Mutating an antibody against the Act minimal PKS acyl carrier protein

The target, the Act minimal PKS acyl carrier protein from Actinomycetes: MITLTITDFGRIVESCVGTGNVAALDTAALDTEFADLGIDSLAVYEIVTRLQDELGVRISDDEIERLTTPRALIAFVNEGLAADV

The starting antibody Fv, with its heavy and light chains each numbered sequentially: VH: QVQLQESGPGLVEPSGTLSLTCAVSGGSIEPGDVYTWVRQTPGTGLEWIGEILDETKPAYNPSLKSRVTISVDKSKNQFSLKLSSVIAADTAAYYCARYYELDPDYLYWGQGTLVTVSS VL: DIQMTQSPSSLSASVGDRVSITCRASQNIGAWFNWYQQKPGKAPKLLINAASSLLSGVPSRVSGSGSGTDFTLTISSLQSEDFATYYCQQYLRNPLTFGQGTKVEIK

Backbone model:
């Protein structure tokens, strides 16, 4: 319910890297490193910026470096959303 | 296929504790999933009660936060709702729900259970 | 709290009709918005996530649109299984809040 889903995350990724530039994210992609999905470090920073702007969460540069998969980033964001209550 | 079923007393006395359990079958409770309680009345409609993320991170509706606890019992493959100090306005149909794999296609609901607060 | 206001509160329609239901959020919620369908005695069923993304098994006659504060659910050709109550929901901020519902009844 208060939860960033893979559909939400895929929408954000597509807005940052453009339609068709990265394969559609599914549950199998959750544990694939961003680099192996074709999402470079600059794109990851753009995705993180969008998530911070839309959701009001904070993700430090240190966290960005260690959150190397969609699952890790989504989980970190969802922990932040739960904590805001 | 994953199925959820609420259980617990259908009648609770005023000032008592409403206690419901949601049994998960066809799959196991996993870290990273979200376990949710929602209630519904004709007067207030659908009301989100709260949820628990990663078995340890609850988030509660501020209107209920002082009286509500959501918890997970992994060994029984269940999650639960406790609402203390109940009043007549807590009479509702109570639903449990689960997001599995962070995929909205894997949002599963229980069938709902009516709880009446009456003496 | 973010208030969700649905319109209309009820409507009567016949099979084959096109219907639209609107929902307005009291503040900008981007696309952090769901549509649910509920039939009597049943749990709500998620139809649309993220304002416009249909769940698997939802027929293509159902669509969602909007972003920010104004959202629309459209059923292009109403079928017998579409007579239900529909709820909007925001999931940007705690507490999660629902609209009061729109009952779609058979004429």
């Amino acid at each position: 319910m208060i939860t960033l889903t893979i559909t939400d995350f895929g929408r954000i990724v597509e807005s940052c890297v453009g339609t068709g530039n990265v394969a559609a994210l599914d549950t199998a992609a959750l544990d694939t490193e961003f680099a192996d999905l074709g999402i470079d470090s600059l794109a990851v920073y753009e995705i993180v910026t969008r998530l911070q702007d839309e959701l009001g969460v904070r993700i430090s540069d240190d966290e960005i470096e260690r959150l190397t998969t969609p699952r890790a980033l989504i989980a970190f964001v969802n922990e932040g959303l739960a904590a805001d209550v | 296929q994953v199925q959820l079923q609420e259980s617990g007393p259908g009648l609770v006395e005023p000032s008592g504790t409403l206690s419901l359990t949601c049994a998960v079958s066809g799959g196991s409770i996993e870290p990273g999933d979200v376990y949710t309680w929602v209630r519904q009345t004709p007067g207030t409609g659908l009301e989100w009660i709260g949820e628990i993320l990663d078995e340890t991170k609850p988030a509660y509706n501020p209107s209920l936060k002082s009286r509500v606890t959501i918890s997970v019992d992994k060994s029984k493959n269940q999650f639960s709702l406790k609402l203390s100090s109940v009043i007549a306005a807590d009479t509702a149909a109570y639903y449990c729900a689960r997001y599995y794999e962070l995929d909205p296609d894997y949002l599963y609901w229980g069938q709902g259970t009516l709880v009446t607060v009456s003496s | 709290d973010i208030q969700m206001t649905q319109s209309p509160s009820s409507l009567s329609a016949s099979v084959g009709d096109r219907v639209s239901i609107t929902c307005r959020a009291s503040q900008n919620i981007g696309a952090w918005f769901n549509w649910y369908q509920q039939k009597p005695g049943k749990a709500p069923k998620l139809l649309i996530n993220a304002a416009s993304s249909l769940l698997s098994g939802v027929p293509s006659r159902v669509s969602g649109s909007g972003s920010g504060t104004d959202f629309t659910l459209t059923i292009s050709s109403l079928q017998s299984e579409d007579f239900a109550t529909y709820y909007c929901q925001q999931y940007l901020r705690n507490p999660l809040t629902f609209g009061q519902g729109t009952k779609v009844e058979i004429k």

All structures and changes in binding described here were predicted by computation, not observed in experiments.

The first candidate changed light glycine 30 to tyrosine. It ranked better than the starting design and became the incumbent. The glycine, in CDR-L1, had made no lasting contact, whereas the tyrosine lay against target Glu54. The added surface probably outweighed losses elsewhere, which included the salt bridge from heavy Glu101 to target Arg71.

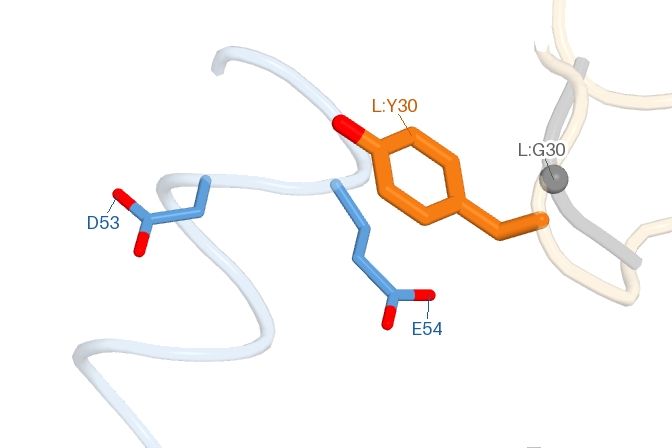
Light glycine 30 to tyrosine near target Asp53 and Glu54, with the old side chain gray, the new one orange and target residues blue. The close-ups each come from a single predicted structure, whose polar contacts are dashed; some don't hold up in repeat predictions, and the text doesn't count them.

The next candidate paired heavy proline 58 to alanine with light alanine 31 to glycine. The modelled interface improved, and both mutations were kept. In CDR-H2, heavy residue 58 only grazed target Val85 before and after, while in CDR-L1 the loss of a methyl group loosened the contact with target Arg11. Light Tyr91 gained packing on target Met1. Freer backbones may have let the loops settle, but neither mutation could be credited alone.

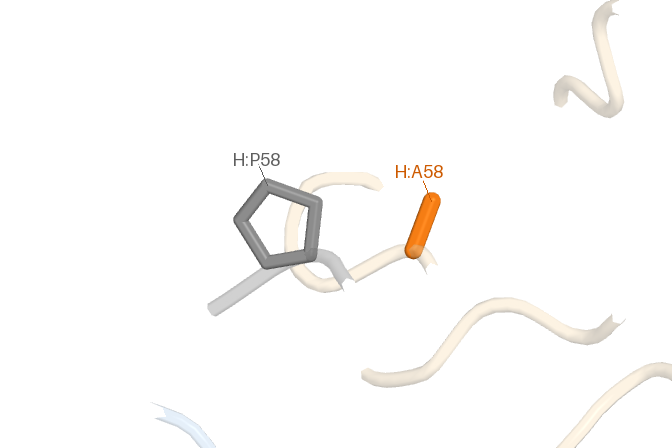
Heavy proline 58 to alanine, with no target residue near enough to draw.

Heavy alanine 58 to phenylalanine was then combined with light leucine 92 to arginine. The pair was predicted to be harmless but no help, so the incumbent stayed. The phenylalanine merely brushed target Ile2, Ala83 and Asp84. The arginine, in CDR-L3, replaced faint contacts with a hydrogen bond to the backbone of target Glu54, a bond that may have been worth little in competition with water.

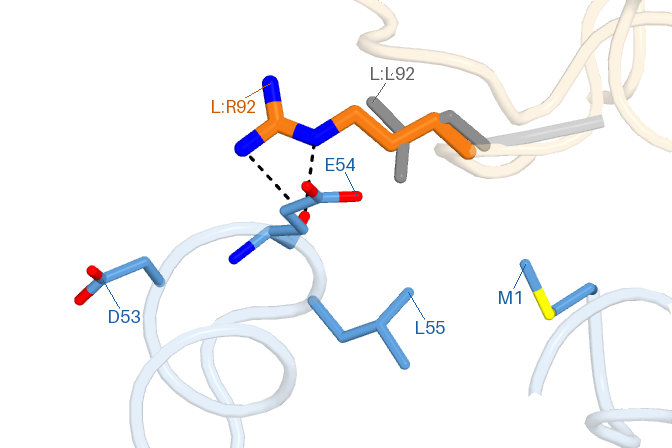
Light leucine 92 to arginine beside target Met1, Glu54 and Leu55.

Changing heavy glutamate 51 to tryptophan gave a candidate that ranked far worse. The CDR-H2 glutamate had rested against target Ile2, and with tryptophan the complex could not be placed reliably. The large, rigid ring plausibly lacked room beside the target's N-terminus.

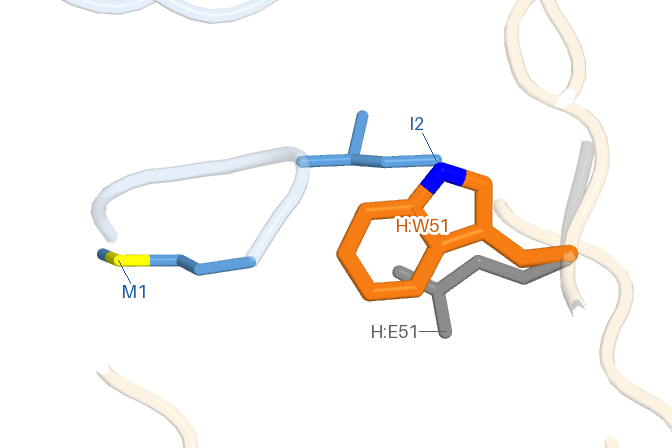
Heavy glutamate 51 to tryptophan, overlaid on the incumbent's pose near target Met1 and Ile2.

Light tyrosine 30 to aspartate was expected to reduce affinity greatly. The ring that had covered target Glu54 was gone, and no dependable pose emerged. A negative charge next to target Asp53 and Glu54 would probably be repelled as well.

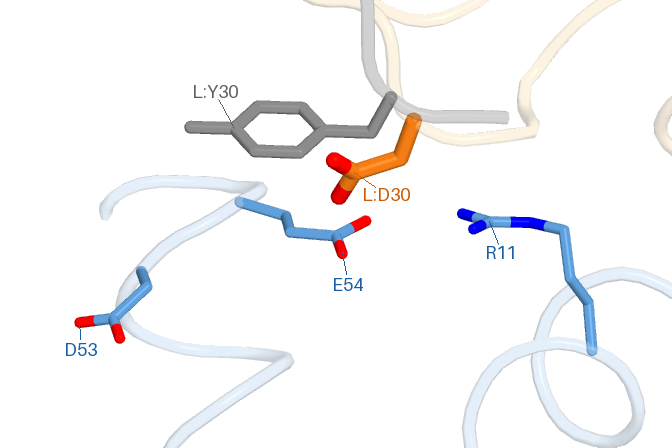
Light tyrosine 30 to aspartate, overlaid on the incumbent's pose near target Arg11, Asp53 and Glu54.

With heavy proline 104 to serine and light tyrosine 91 to phenylalanine, the modelled interface deteriorated sharply. The CDR-H3 proline had packed against target Thr5 and Thr7, contacts the serine did not hold. The CDR-L3 phenylalanine still met target Met1 and Asp8 but had no hydroxyl to hydrogen-bond with Asp8. The pose shifted, and heavy Leu102 lost its backbone hydrogen bond to target Ile6. Either mutation could have been responsible.

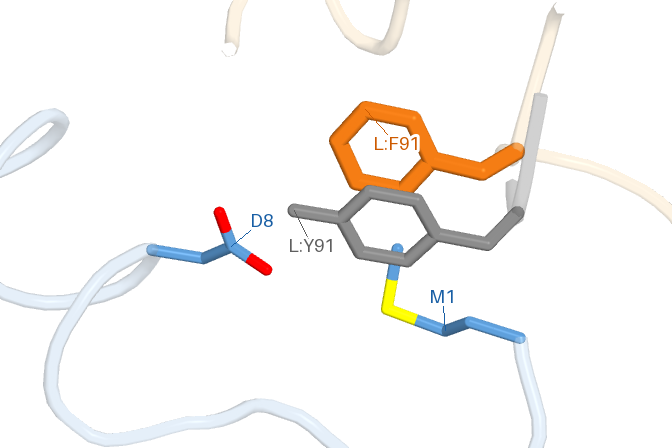
Light tyrosine 91 to phenylalanine beside target Met1 and Asp8.

A candidate carrying light tyrosine 30 to asparagine ranked worse. The asparagine still touched target Glu54, but other contacts lapsed, including the salt bridge from heavy Lys57 to target Glu79. Its milder penalty relative to aspartate suggested that negative charge was costly here, and that a small neutral group still could not replace the ring.

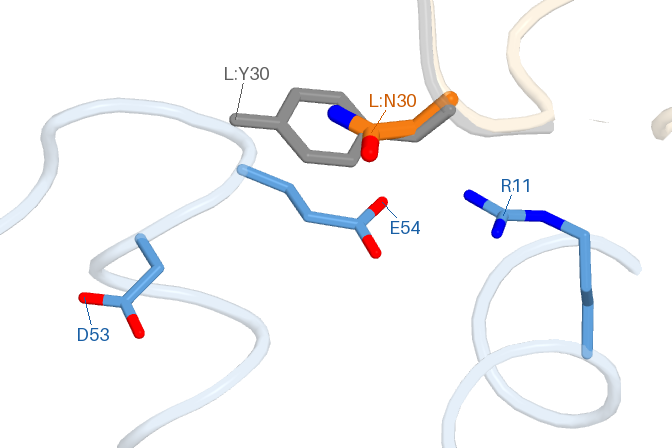
Light tyrosine 30 to asparagine near target Arg11, Asp53 and Glu54.

Light asparagine 49 to glutamine, together with light alanine 50 to lysine, was predicted to be very harmful. The framework asparagine and the CDR-L2 alanine had both sat against target Thr7, and the alanine also against target Arg11. No trustworthy pose remained. Longer side chains may have crowded this helix, and the lysine would have brought positive charge close to the arginine.

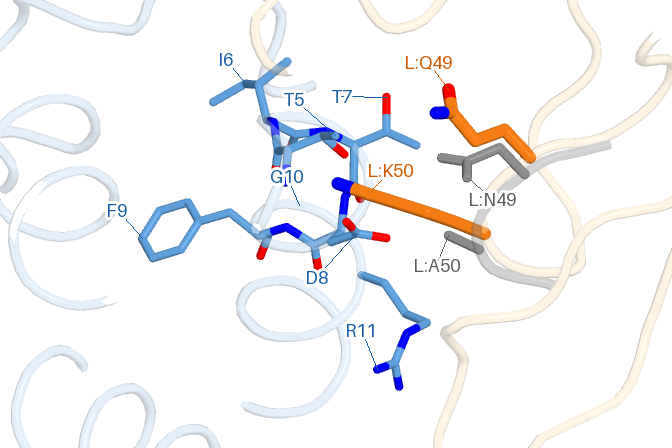
Light asparagine 49 to glutamine and alanine 50 to lysine, overlaid on the incumbent's pose near target Thr7, Asp8 and Arg11.

Another candidate joined heavy lysine 57 to leucine with light tyrosine 30 to glycine, and it ranked worse. In CDR-H2, the leucine touched target Glu79 and Ala82 but could not form the lysine's salt bridge to Glu79. The glycine gave up the packing on target Glu54. Undoing the earlier gain at light position 30 might have explained the drop by itself, so the lysine's value remained uncertain.

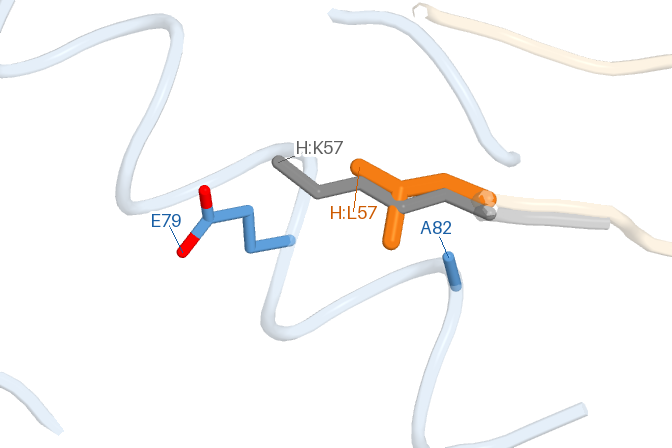
Heavy lysine 57 to leucine near target Glu79 and Ala82, with the old binder overlaid on the new pose.

Heavy tyrosine 99 to arginine plus light tyrosine 91 to tryptophan was expected to cut affinity severely. Heavy Tyr99, in CDR-H3, had only skimmed target Thr3, whereas light Tyr91 had packed on target Met1 and hydrogen-bonded to target Asp8. The candidate had no reliable pose. A bulkier ring without the hydroxyl may have fitted poorly, though the new charge could also have been at fault.

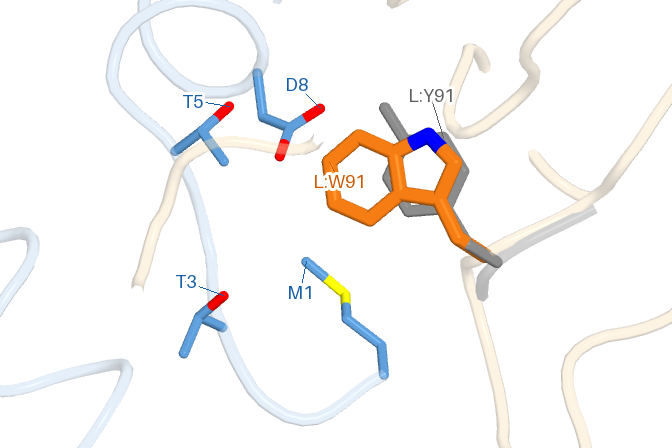
Light tyrosine 91 to tryptophan, overlaid on the incumbent's pose near target Met1, Thr3, Thr5 and Asp8.

Light arginine 93 to isoleucine ranked about level with the incumbent and was not adopted. Both side chains made only glancing contact with target Met1, which probably explained why this CDR-L3 position tolerated such different chemistry. The salt bridge from heavy Lys57 to target Glu79 disappeared with no evident net cost.

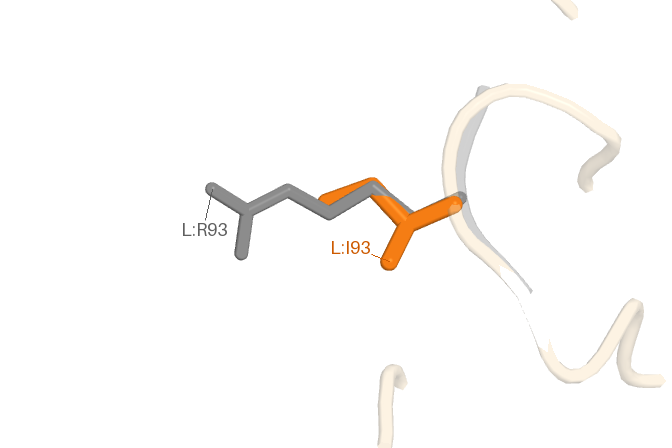
Light arginine 93 to isoleucine, with no target residue near enough to draw.

Mutating heavy glutamate 101 to phenylalanine was predicted to do great harm. The CDR-H3 glutamate had lain against target Thr3, and the variant could not be positioned with confidence. A stiff, nonpolar ring probably suited this stretch of threonines and backbone less well than a flexible polar side chain.

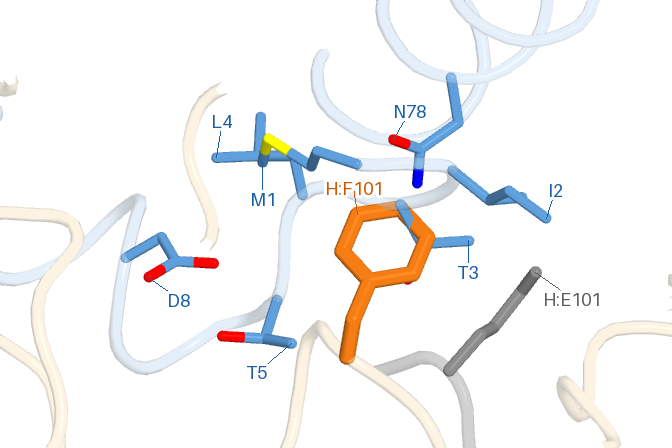
Heavy glutamate 101 to phenylalanine, overlaid on the incumbent's pose near target Thr3, Leu4 and Thr5.

Heavy aspartate 103 to asparagine left the ranking essentially unchanged, and the incumbent remained. This CDR-H3 residue went from packing against target Thr27 to hydrogen-bonding with it. The side chains are similar in shape, and neither the charge nor the new bond seemed to matter much.

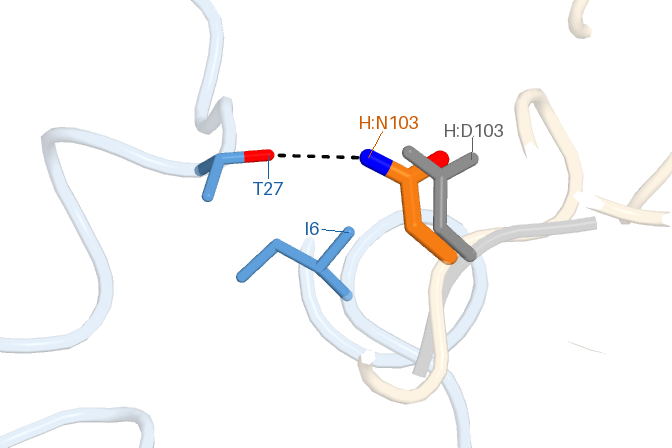
Heavy aspartate 103 to asparagine beside target Ile6 and Thr27.

The next candidate combined light tryptophan 32 to tyrosine with light leucine 96 to alanine. It ranked far better and became the incumbent. The CDR-L1 tyrosine preserved the hydrogen bond to target Glu54 and the packing on target Met1, Asp8 and Leu55, while trading packing on target Leu4 for packing on Glu54. In CDR-L3, the alanine lost the leucine's slight touch on target Met1. Meanwhile, heavy Lys57 exchanged its salt bridge for hydrogen bonds to the backbones of target Ile2 and Asn78. Smaller side chains may have allowed a better overall fit, but their separate effects were not tested.

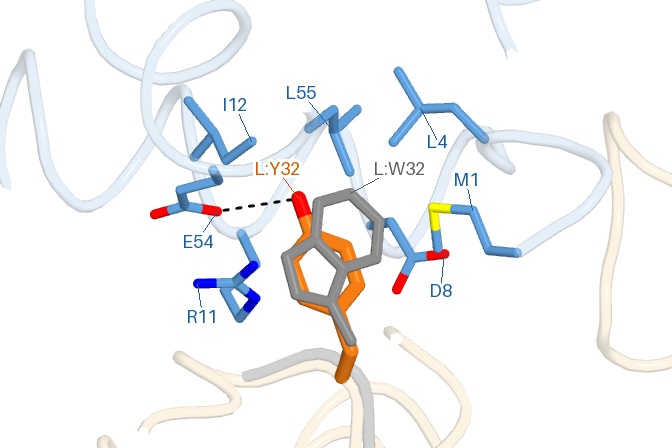
Light tryptophan 32 to tyrosine among target Met1, Leu4, Asp8, Glu54 and Leu55.

Under heavy leucine 53 to methionine and heavy proline 104 to isoleucine, the modelled interface deteriorated greatly. The CDR-H2 leucine had packed on target Ile2, which the methionine failed to hold, and the isoleucine scarcely reached the proline's partner, target Thr7. The pose moved, and heavy Glu51 and Lys57 also let go of target Ile2. The proline may have braced CDR-H3, although it was never replaced on its own.

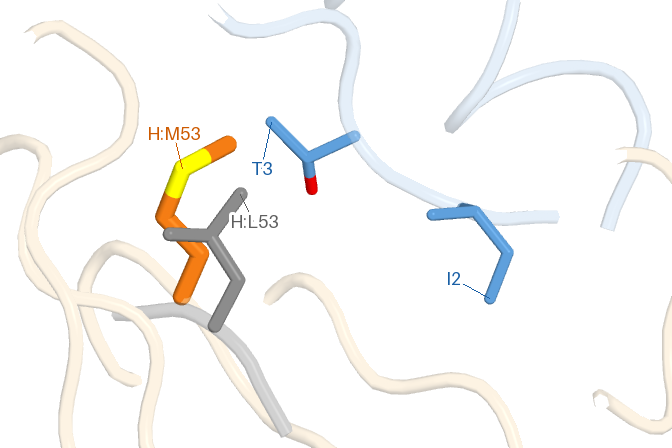
Heavy leucine 53 to methionine near target Ile2 and Thr3.

Light glycine 31 to asparagine ranked far worse. The glycine had only just reached target Arg11, and with asparagine no convincing pose was found. There may have been little room for a side chain, or the loop may have needed glycine's backbone freedom.

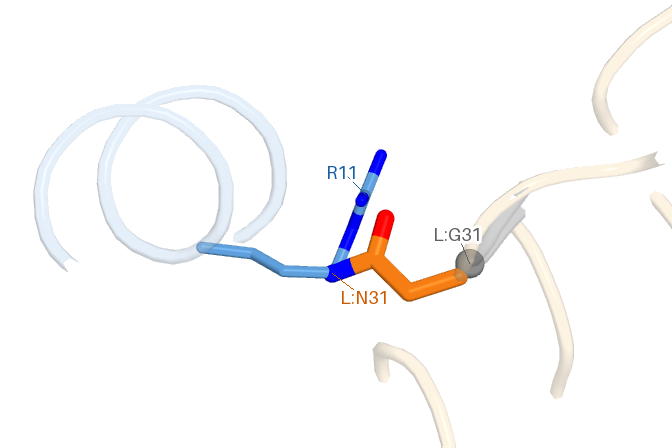
Light glycine 31 to asparagine, overlaid on the incumbent's pose near target Arg11.

Heavy tyrosine 35 to phenylalanine, paired with light glycine 31 to alanine, was expected to reduce affinity substantially. Heavy residue 35, in CDR-H1, had no persistent target contact in either form. The alanine restored packing on target Arg11, yet heavy Lys57 lost its hydrogen bonds to the backbones of target Ile2 and Asn78. The result fitted a preference for glycine at light position 31, but the missing hydroxyl could also have disturbed the antibody internally.

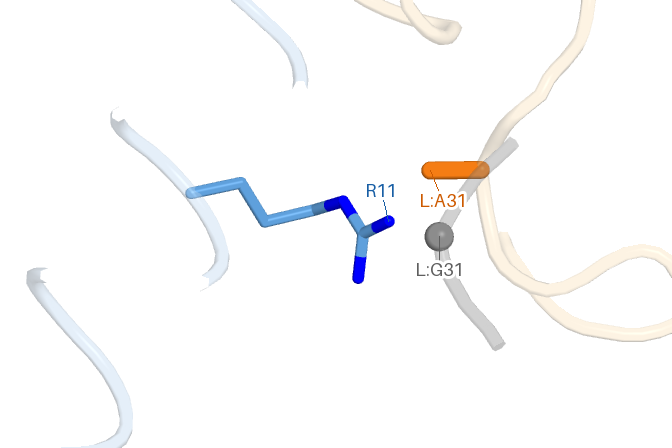
Light glycine 31 to alanine beside target Arg11.

The best design overall ranked far better than the start and had a confidently predicted interface. It carried heavy proline 58 to alanine and the light mutations glycine 30 to tyrosine, alanine 31 to glycine, tryptophan 32 to tyrosine and leucine 96 to alanine.

Its sequence: VH: QVQLQESGPGLVEPSGTLSLTCAVSGGSIEPGDVYTWVRQTPGTGLEWIGEILDETKAAYNPSLKSRVTISVDKSKNQFSLKLSSVIAADTAAYYCARYYELDPDYLYWGQGTLVTVSS VL: DIQMTQSPSSLSASVGDRVSITCRASQNIYGYFNWYQQKPGKAPKLLINAASSLLSGVPSRVSGSGSGTDFTLTISSLQSEDFATYYCQQYLRNPATFGQGTKVEIK

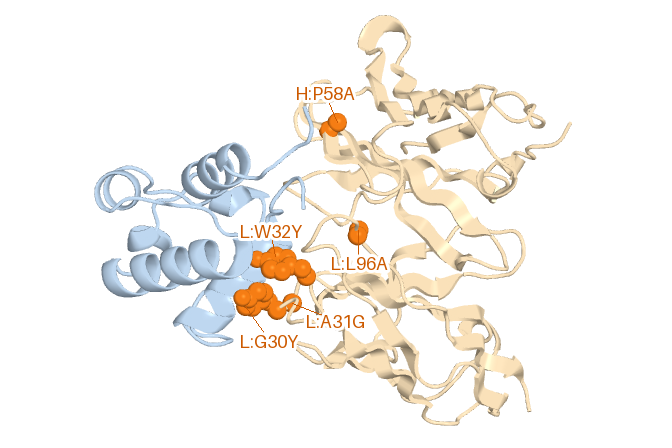
The whole final complex, with the target pale blue, the antibody pale orange and the side chains that differ from the start as orange spheres.

For this target, the predictions favored tyrosines at light positions 30, 32 and 91, which together covered target Met1, Asp8, Glu54 and Leu55 and hydrogen-bonded to the acidic side chains. They favored small residues near target Thr7 and Arg11, as with light Gly31 and Ala50, along with a compact heavy Pro104. Heavy Glu51, Leu53 and Lys57 enclosed target Ile2, with the lysine also bonding to the target's backbone, and polar heavy Glu101 hydrogen-bonded to target Thr3. Heavy Ala58, Tyr60 and Lys65 held the target's tail at Asp84 and Val85.

The predictions disfavored negative charge beside target Glu54, bulky rings at heavy positions 51 and 101, and longer side chains facing target Arg11. Light position 93 and heavy position 103 tolerated the mutations tried, but an added hydrogen bond did not by itself bring a predicted gain in affinity.